Scientist: What is the target?

Colleague: It is a ladderlectin-like protein from the fish group Percomorphaceae, possibly just one domain of it. The site combines hydrophobic side chains, including tryptophan, phenylalanine, leucine and methionine, with several acidic ones.

Scientist: The target sequence is: MIGASKAQEIVCPEGWTRFQGRCYYYNTEALTWPEADANCAGLEASLVSIHSPQEYTFLFQQVPVNGISATWLGGFYLEGEWMWLDGSWFYQGFFAEPSPYNTNPCLSVFSSDGWINYNCNQYFPSFCVKAALSHTGQTE

The starting binder, a nanobody numbered sequentially along its chain, is: EVQLQASGGGLVQAGGSLRLSCAASRSSFRILLMGWYRQAPGKQRELVASILLNRTTKYPDSVKGRFAISRDNAENTVYLQMNSLKPEDTAVYYCNTKDVFSTEFWGQGTQVTVSS

The two are predicted to dock like this:
Amino acid sequence: MIGASKAQEIVCPEGWTRFQGRCYYYNTEALTWPEADANCAGLEASLVSIHSPQEYTFLFQQVPVNGISATWLGGFYLEGEWMWLDGSWFYQGFFAEPSPYNTNPCLSVFSSDGWINYNCNQYFPSFCVKAALSHTGQTE
Amino acid sequence: EVQLQASGGGLVQAGGSLRLSCAASRSSFRILLMGWYRQAPGKQRELVASILLNRTTKYPDSVKGRFAISRDNAENTVYLQMNSLKPEDTAVYYCNTKDVFSTEFWGQGTQVTVSS
Repeated sequence: MIGASKAQEIVCPEGWTRFQGRCYYYNTEALTWPEADANCAGLEASLVSIHSPQEYTFLFQQVPVNGISATWLGGFYLEGEWMWLDGSWFYQGFFAEPSPYNTNPCLSVFSSDGWINYNCNQYFPSFCVKAALSHTGQTE
Repeated sequence: EVQLQASGGGLVQAGGSLRLSCAASRSSFRILLMGWYRQAPGKQRELVASILLNRTTKYPDSVKGRFAISRDNAENTVYLQMNSLKPEDTAVYYCNTKDVFSTEFWGQGTQVTVSS
């Protein structure tokens, strides 16, 4: 008896928004970057990695229009390299106007201008991301 | 405050192998970089290997190809497999961690002695 319910998959938890096989959550609580990292981990997710202009545009549209200046992403600079917390490949070409990396090693997005790096003790909202799960093999 | 507990040192003949391990205590922040350094008497402490959260590694030329670093992110533990050991590898080996603020925490060290 292997009657699979087709709870097909592309379903995000309540409060999360789907884009291209992933679920995204905008946390309006302003947190430092390490606190935002811990928050996403507690939701079984990660601070966001971004891999295309379409993904960037989608995420930016989720930011409230009323002037929140920046939103934390999962990018960080350490030992001479920018990286995503989820281990995916980091493309630097989206930087708008980078600040000195050693004093501003945490990545955010600001308005339509691309990546902005900041001191990790700033308090910003954040994006969390996780794979959209399907128990019938959608994530395979 | 991260506390680091290193182990696995000892006496070994040249050409032999050792495996070091270092467990970091749980704390309220994520450990982004883990590494091994060594210090021989009369010399400055030097990097031996480092590994980032995404498992990207760095080695100086003096150990490249002989030493391998790895990490277990669930246990906050870093390992150093040392092969083809030479007398010049004799030193105290220290593990360390670094967070996004570049704050470093250091273990007590474990002695490695390579006899000729």

Colleague: The structures are models, so every effect on binding here is a prediction, not a measurement. Each mutant is compared with the parent sequence, meaning the best design so far.

Scientist: Take Arg30→Val in CDR1, with Lys98→His, Val100→Phe and Phe101→Met in CDR3. What do the original residues do?

Colleague: Arg30 and Lys98 form salt bridges with the target's Asp37 and Glu79. Val100 lies against its Trp33 and Cys120, and Phe101 against its Pro34, Cys120 and Asn121. The mutant ranks far lower, and no reliable pose emerges. Giving up the salt bridges may contribute, but the four mutations cannot be separated.

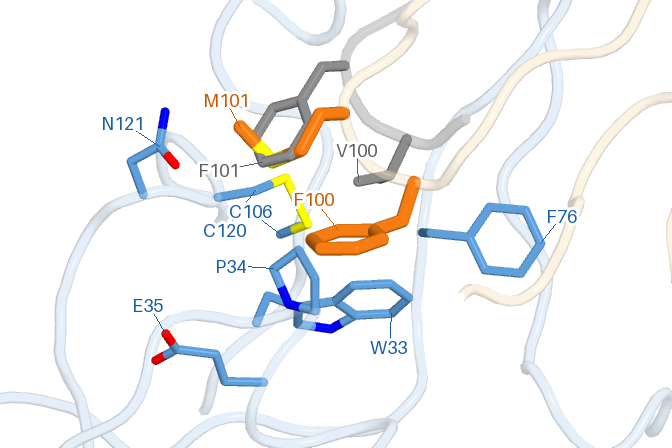
Val100→Phe and Phe101→Met, laid onto the parent's pose near target Trp33, Pro34 and Cys120, with old side chains gray, new ones orange and target residues blue. Throughout, dashed lines are the polar contacts of just the one model drawn; the discussion ignores those that don't recur across predictions.

Scientist: What about Arg30→His with Leu52→Asp?

Colleague: Arg30 meets target Asp37 and Leu85, while Leu52 in CDR2 rests on target Leu78 and Met83. This is a large predicted loss, with the binder's placement uncertain. Histidine is shorter than arginine and mostly neutral, and aspartate probably suits a greasy patch beside acidic residues poorly.

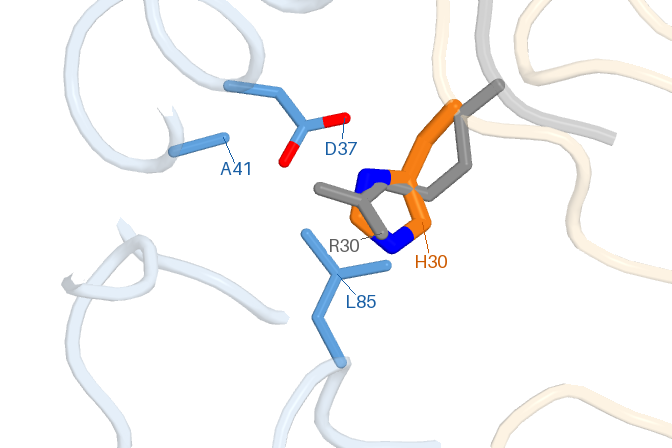
Arg30→His near target Asp37, Ala41 and Leu85.

Scientist: And Arg30→Ser, Leu32→Ile, Leu52→Ile and Leu53→Ala?

Colleague: Besides the Arg30 salt bridge, these involve the leucines that cover target Phe76, Leu78, Met83 and Leu85. The calculation strongly disfavors the mutant and settles on no dependable pose. Each mutant so far replaces Arg30, which suggests it matters, though it never changes alone.

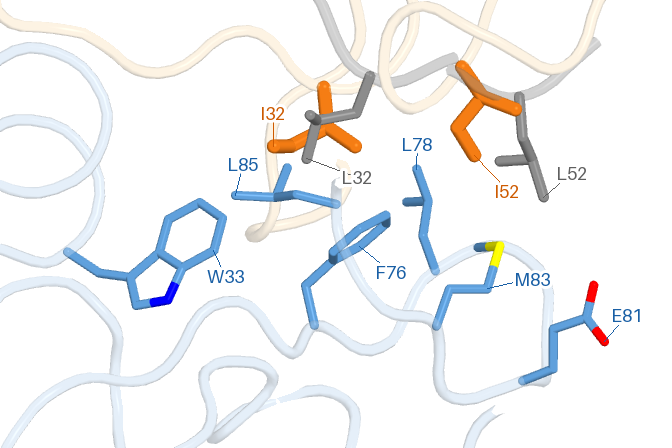
Leu32→Ile and Leu52→Ile near target Phe76, Leu78 and Met83.

Scientist: How does Phe29→Ile with Phe101→Tyr do?

Colleague: Phe29 has no consistent contact, and Phe101 sits against target Pro34, Cys120 and Asn121. The pair ranks higher and becomes the parent sequence. Tyr101 keeps that packing and adds a hydrogen bond to Asn121, while Ile29 stays clear of the target. The bond may help, but either mutation could be responsible.

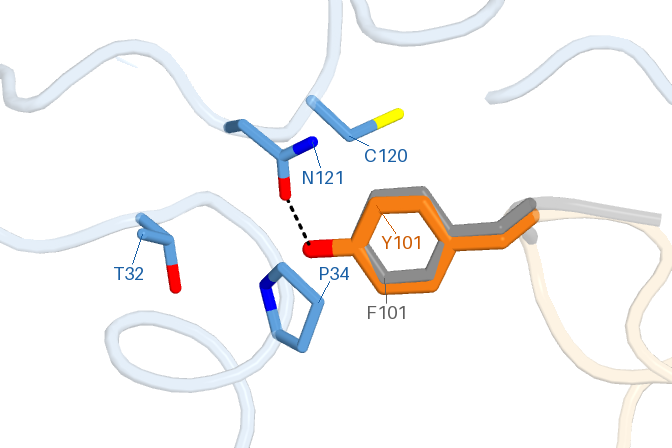
Phe101→Tyr beside target Pro34, Cys120 and Asn121.

Scientist: Suppose we take Thr56→Pro and Val100→Ile.

Colleague: Thr56 in CDR2 only grazes target Glu81, and Val100 contacts target Trp33, Cys106 and Cys120. The result is a predicted gain, and both mutations carry forward. Ile100 also reaches Phe76 and Pro105, so its extra carbon plausibly fills a hydrophobic pocket better. Pro56 makes no lasting contact, though it could stiffen its loop.

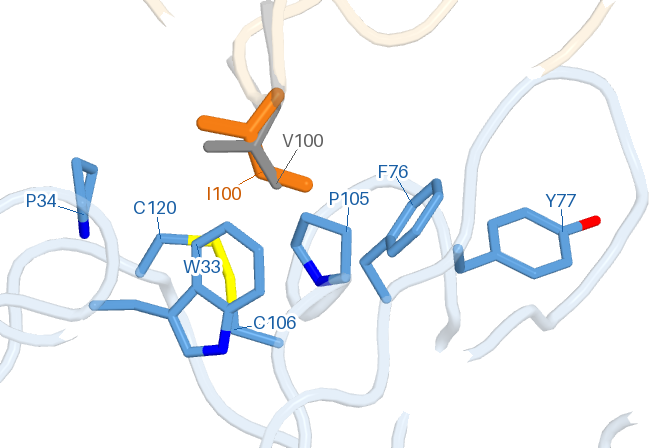
Val100→Ile among target Trp33, Phe76, Pro105, Cys106 and Cys120.

Scientist: What happens with Ser102→Ile in CDR3?

Colleague: The serine just brushes target Leu78. This mutant ranks lower. Ile102 does pack against Leu78, but binder Ile100 shifts from target Phe76, Pro105 and Cys106 toward Pro34, Asp37 and Leu85. The added contact seems to come at the price of unseating a more useful one.

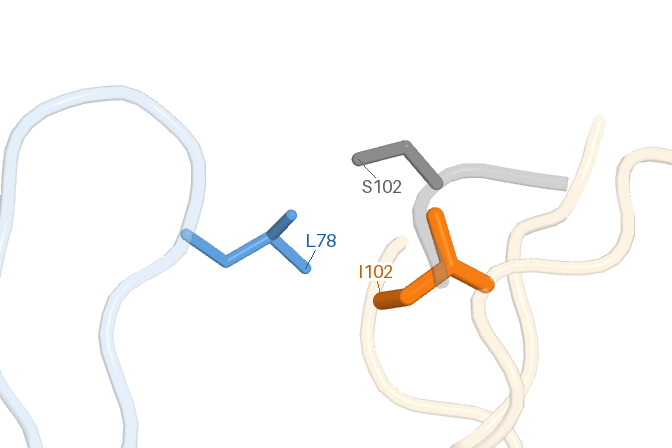
Ser102→Ile beside target Leu78.

Scientist: And Asp99→Asn, in the same loop?

Colleague: Asp99 is also only marginally in contact with target Leu78. The calculation favors this mutation, so it joins the parent sequence. The contacts are unchanged and do not explain why. Removing a negative charge near an acidic site is one possibility.

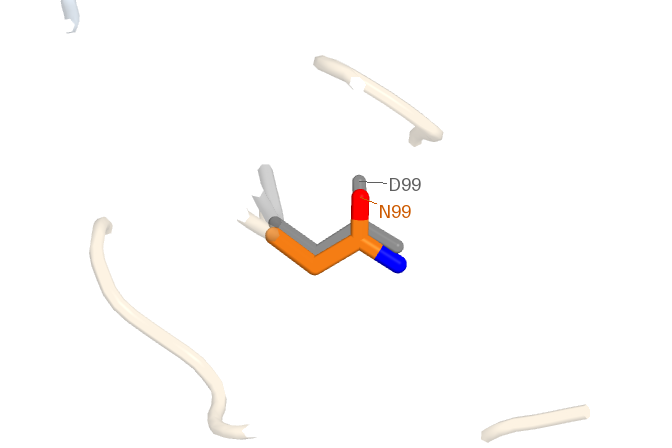
Asp99→Asn, with no target residue close enough to be drawn.

Scientist: What does Ile100→Phe do?

Colleague: Ile100 sits among target Trp33, Phe76, Pro105, Cys106 and Cys120. Replacing it brings a large predicted loss. Phe100 touches only Trp33 and Pro34, as though the rigid ring cannot enter the pocket. Since this mutation stands alone, it is good evidence that hydrophobicity is not enough here: shape matters too.

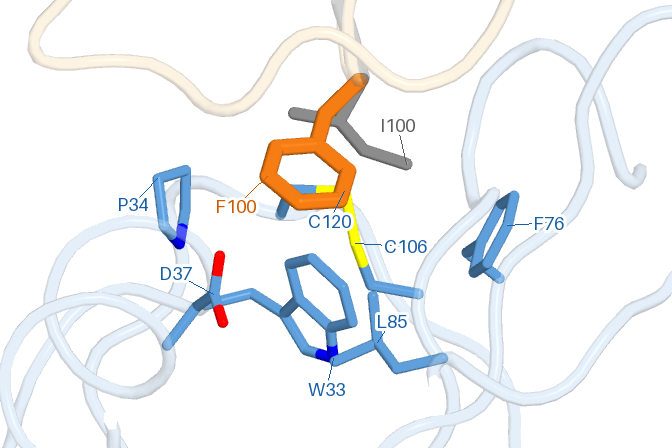
Ile100→Phe near target Trp33, Pro34, Phe76 and Cys120.

Scientist: Consider Leu52→Lys, Pro56→Thr, Ile100→Val and Tyr101→Phe.

Colleague: Leu52 covers target Phe76, Leu78 and Met83, Pro56 has no regular partner, Ile100 fills the pocket, and Tyr101 bonds to target Asn121. The combination is disfavored by the calculation. Lys52 gains a salt bridge to target Glu81, but binder Arg55 loses its own. Val100 keeps only Trp33 and Cys120, and the hydrogen bond at 101 disappears. Thinner hydrophobic packing is a likely cause.

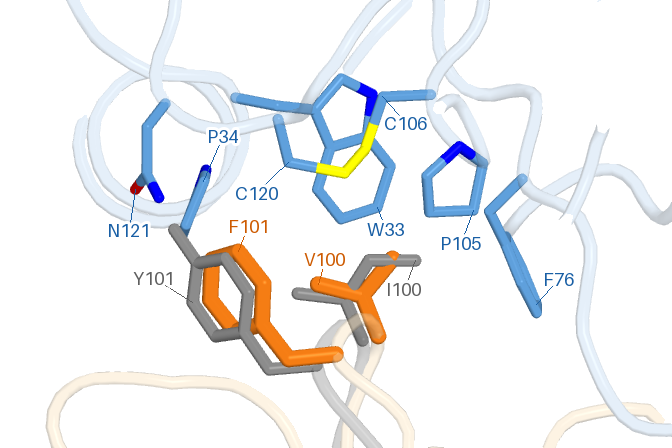
Ile100→Val and Tyr101→Phe near target Trp33, Pro34, Cys120 and Asn121.

Scientist: How about Ser28→Phe, Leu32→Tyr, Lys98→Arg and Ile100→Leu?

Colleague: Ser28 skims target Ala38, Leu32 rests on target Phe76 and Leu78, Lys98 pairs with target Glu79, and Ile100 occupies the pocket. The mutant ranks much lower. Phe28 packs on Ala38, Tyr32 hydrogen-bonds to Asp37, and Arg98 keeps the salt bridge. However, Tyr32 leaves Leu78, Leu100 misses Pro105 and Cys106, and binder Tyr101 loses its hydrogen bond. The new contacts apparently cannot make up for a disturbed core.

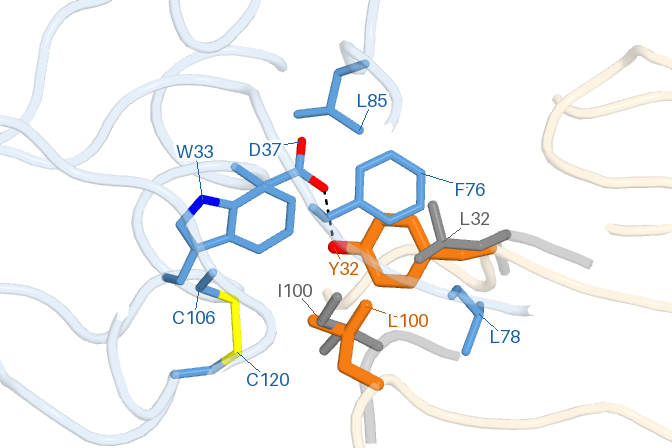
Ile100→Leu and Leu32→Tyr near target Trp33, Asp37, Phe76 and Leu78.

Scientist: What of Leu33→His, Leu52→Thr, Thr57→Val and Ser102→Arg?

Colleague: Leu33 lies against target Glu79, and Leu52 against target Phe76, Leu78 and Met83. Thr57 and Ser102 hardly reach the target's Glu81 and Leu78, respectively. Together they give a predicted gain and form the new parent sequence. His33 stays on Glu79, and Thr52 keeps Phe76 and Met83, though binder Lys58 loses a salt bridge to Glu79. Arg102 packs against Leu78 and the target's Asn102, hydrogen-bonding to the latter's backbone. Unlike isoleucine there, it leaves Ile100 seated. That may help, but no single mutation can take the credit.

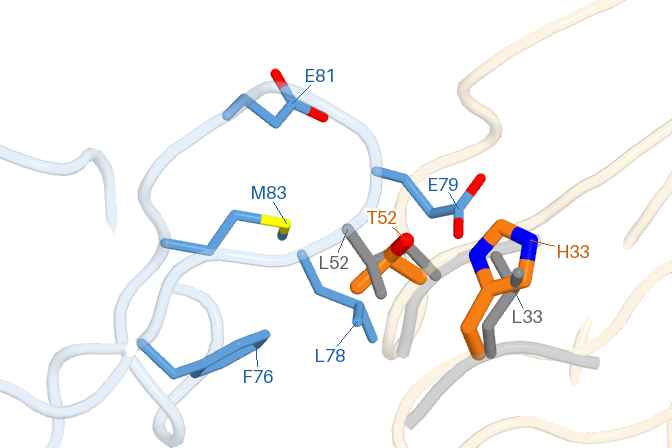
Leu52→Thr and Leu33→His near target Phe76, Leu78, Glu79 and Met83.

Scientist: And Leu32→Phe by itself?

Colleague: Leu32 still rests on target Phe76 and Leu78. The calculation strongly disfavors the swap. Phe32 keeps those partners and adds Trp33 and Leu85, yet binder Ile100 loses target Pro105. The ring may crowd the neighboring pocket, which would also fit the tyrosine mutant.

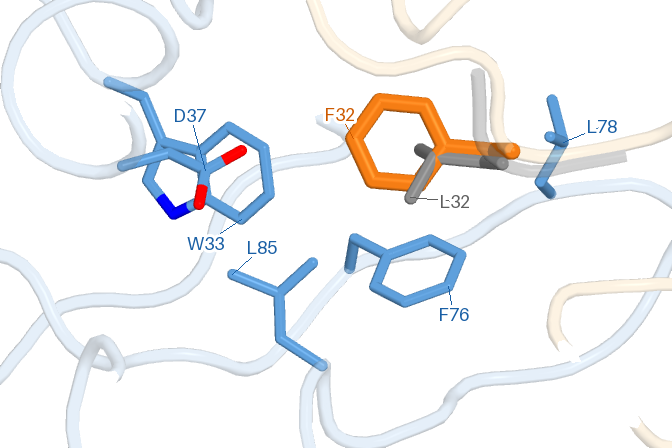
Leu32→Phe among target Trp33, Phe76, Leu78 and Leu85.

Scientist: What follows from Val57→Thr with Tyr101→Phe?

Colleague: Val57 is at the fringe near target Glu81, and Tyr101 contacts target Pro34 and hydrogen-bonds to Asn121. The ranking is essentially unchanged, so the parent sequence stays. Phe101 loses the bond but packs against Pro34, Cys120 and Asn121. The ring therefore seems more important than the hydroxyl, which tempers the hydrogen-bond explanation for the earlier gain.

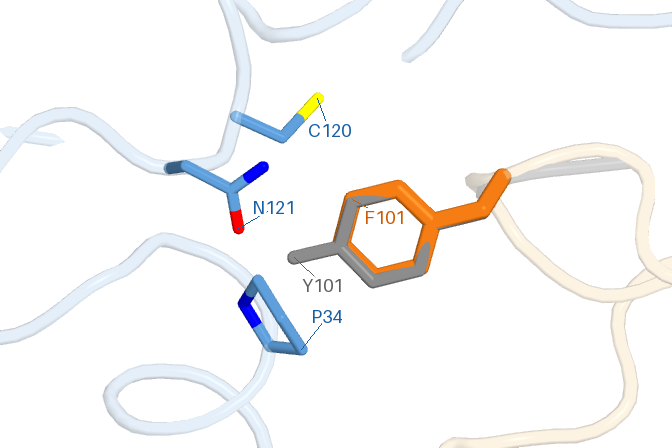
Tyr101→Phe beside target Pro34, Cys120 and Asn121.

Scientist: Take Thr52→Arg, Val57→Thr, Asn99→Glu and Ile100→Thr.

Colleague: Thr52 contacts target Phe76 and Met83, Val57 and Asn99 are peripheral, and Ile100 is in the pocket. This is a large predicted loss, without a trustworthy pose. A small polar residue in the pocket, a restored negative charge at 99 and a bulky arginine at 52 are all plausible causes.

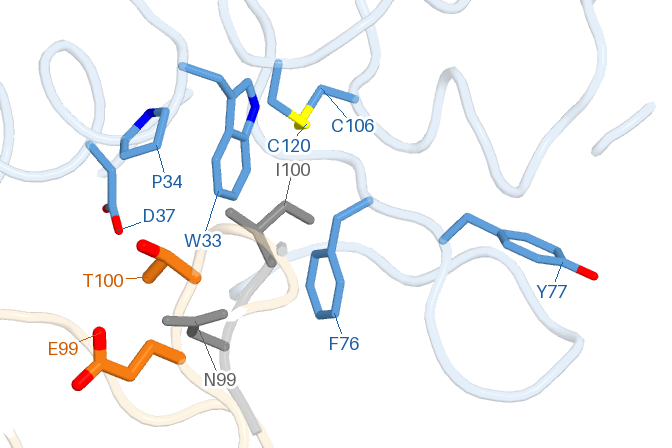
Ile100→Thr and Asn99→Glu near target Trp33, Phe76 and Cys120.

Scientist: And Asn99→Arg with Ile100→Val?

Colleague: Asn99 scarcely meets target Leu78, while Ile100 reaches across the pocket to target Phe76. The mutant falls far down the ranking. Arg99 finds no new partner, Val100 loses Phe76, and binder Arg102 loses its packing on target Leu78 and Asn102. Positive charge at 99 does not rescue what looks like a looser CDR3 fit, and may add to the problem.

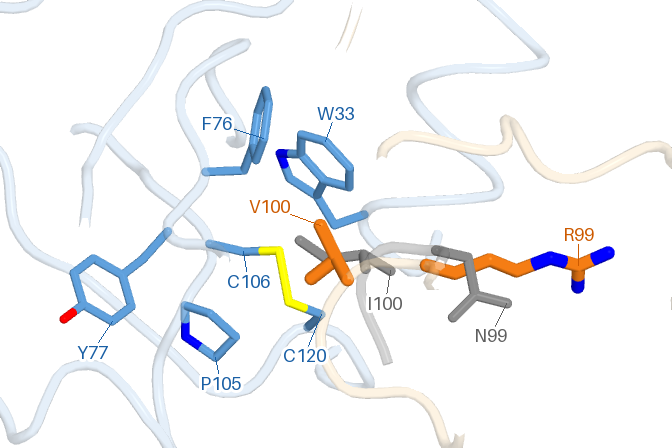
Ile100→Val and Asn99→Arg near target Trp33, Phe76 and Pro105.

Scientist: How do Arg30→Lys, Leu32→Phe, His33→Lys and Tyr101→Leu fare?

Colleague: The CDR1 residues meet target Asp37, Phe76, Leu78 and Glu79, and Tyr101 meets target Pro34 and Asn121. The mutant is heavily disfavored by the calculation, and its pose is unresolved. Phe32 was costly alone, so this says little about whether lysine can replace arginine at 30.

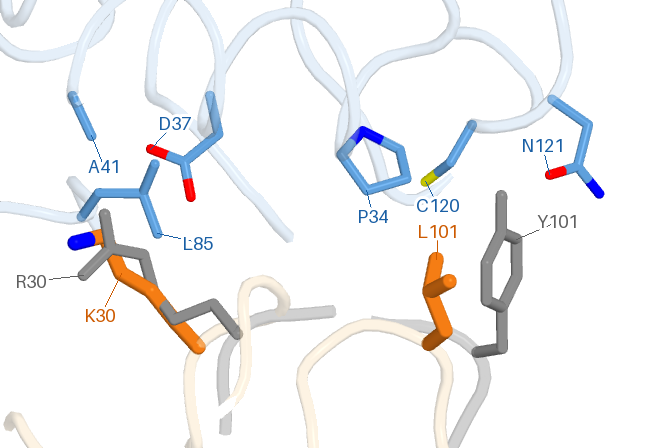
Tyr101→Leu and Arg30→Lys near target Pro34, Asp37 and Asn121.

Scientist: What about Arg55→Asn and Tyr101→Asn?

Colleague: Arg55 in CDR2 lies along target Met83, and Tyr101 spans target Pro34 and Asn121. A large predicted loss follows. Asn55 keeps Met83, but Asn101 only grazes Asn121. The missing ring is the likelier cause, although the lost charge at 55 could contribute.

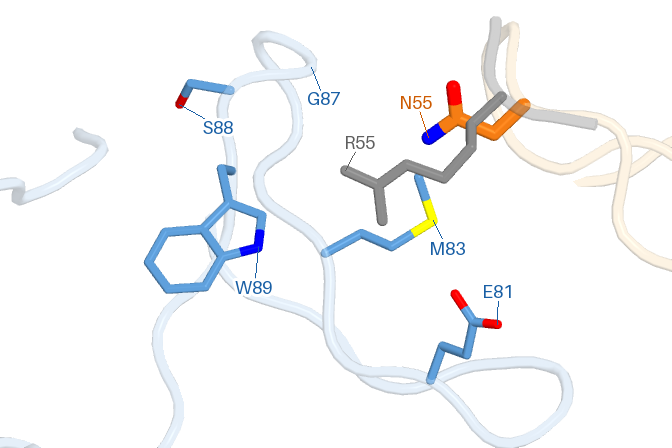
Arg55→Asn near target Glu81, Met83 and Trp89.

Scientist: And Arg55→Tyr with Tyr101→Gly?

Colleague: Those replace the same partners of target Met83, Pro34 and Asn121. The pair ranks far lower. Tyr55 moves to target Gly87, Gly101 makes no stable contact, and binder Arg102 loses its packing. Glycine removes the ring and may loosen CDR3, but again position 55 changes too.

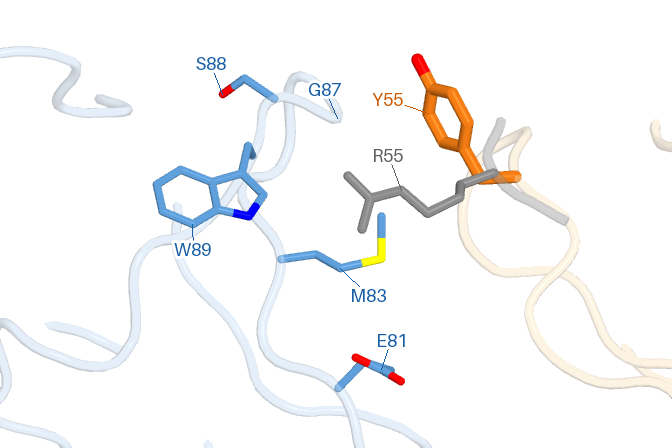
Arg55→Tyr near target Met83, Gly87 and Trp89.

Scientist: Which design is best overall?

Colleague: It carries Phe29→Ile, Leu33→His, Leu52→Thr, Thr56→Pro, Thr57→Val, Asp99→Asn, Val100→Ile, Phe101→Tyr and Ser102→Arg. It ranks far higher than the start, and its interface is predicted with confidence. In this model, Ile29 also touches target Pro34.

Its sequence is: EVQLQASGGGLVQAGGSLRLSCAASRSSIRILHMGWYRQAPGKQRELVASITLNRPVKYPDSVKGRFAISRDNAENTVYLQMNSLKPEDTAVYYCNTKNIYRTEFWGQGTQVTVSS

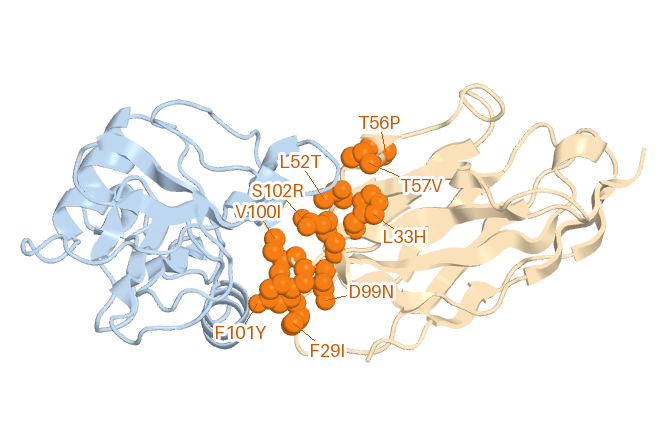
The whole final complex, with the target pale blue, the binder pale orange and side chains that differ from the start as orange spheres.

Scientist: So what does this target want from a binder?

Colleague: The predictions favor a closely fitted hydrophobic core. That means isoleucine at 100 in the pocket by target Trp33 and Phe76, leucine at 32 against target Phe76 and Leu78, and tyrosine or phenylalanine at 101 over target Pro34. Binder Thr52 and Leu53 extend the packing to target Met83.

Around that core, they favor neutral asparagine at 99. The best design also has Arg30 and Lys98 paired with target Asp37 and Glu79, and Arg102 reaching the target's backbone, though none of these is tested alone. The predictions argue against aromatic rings at 32 or 100, isoleucine at 102 and, less directly, small residues at 101 or added acidic ones. Above all, they disfavor extra contacts that displace Ile100 from its pocket.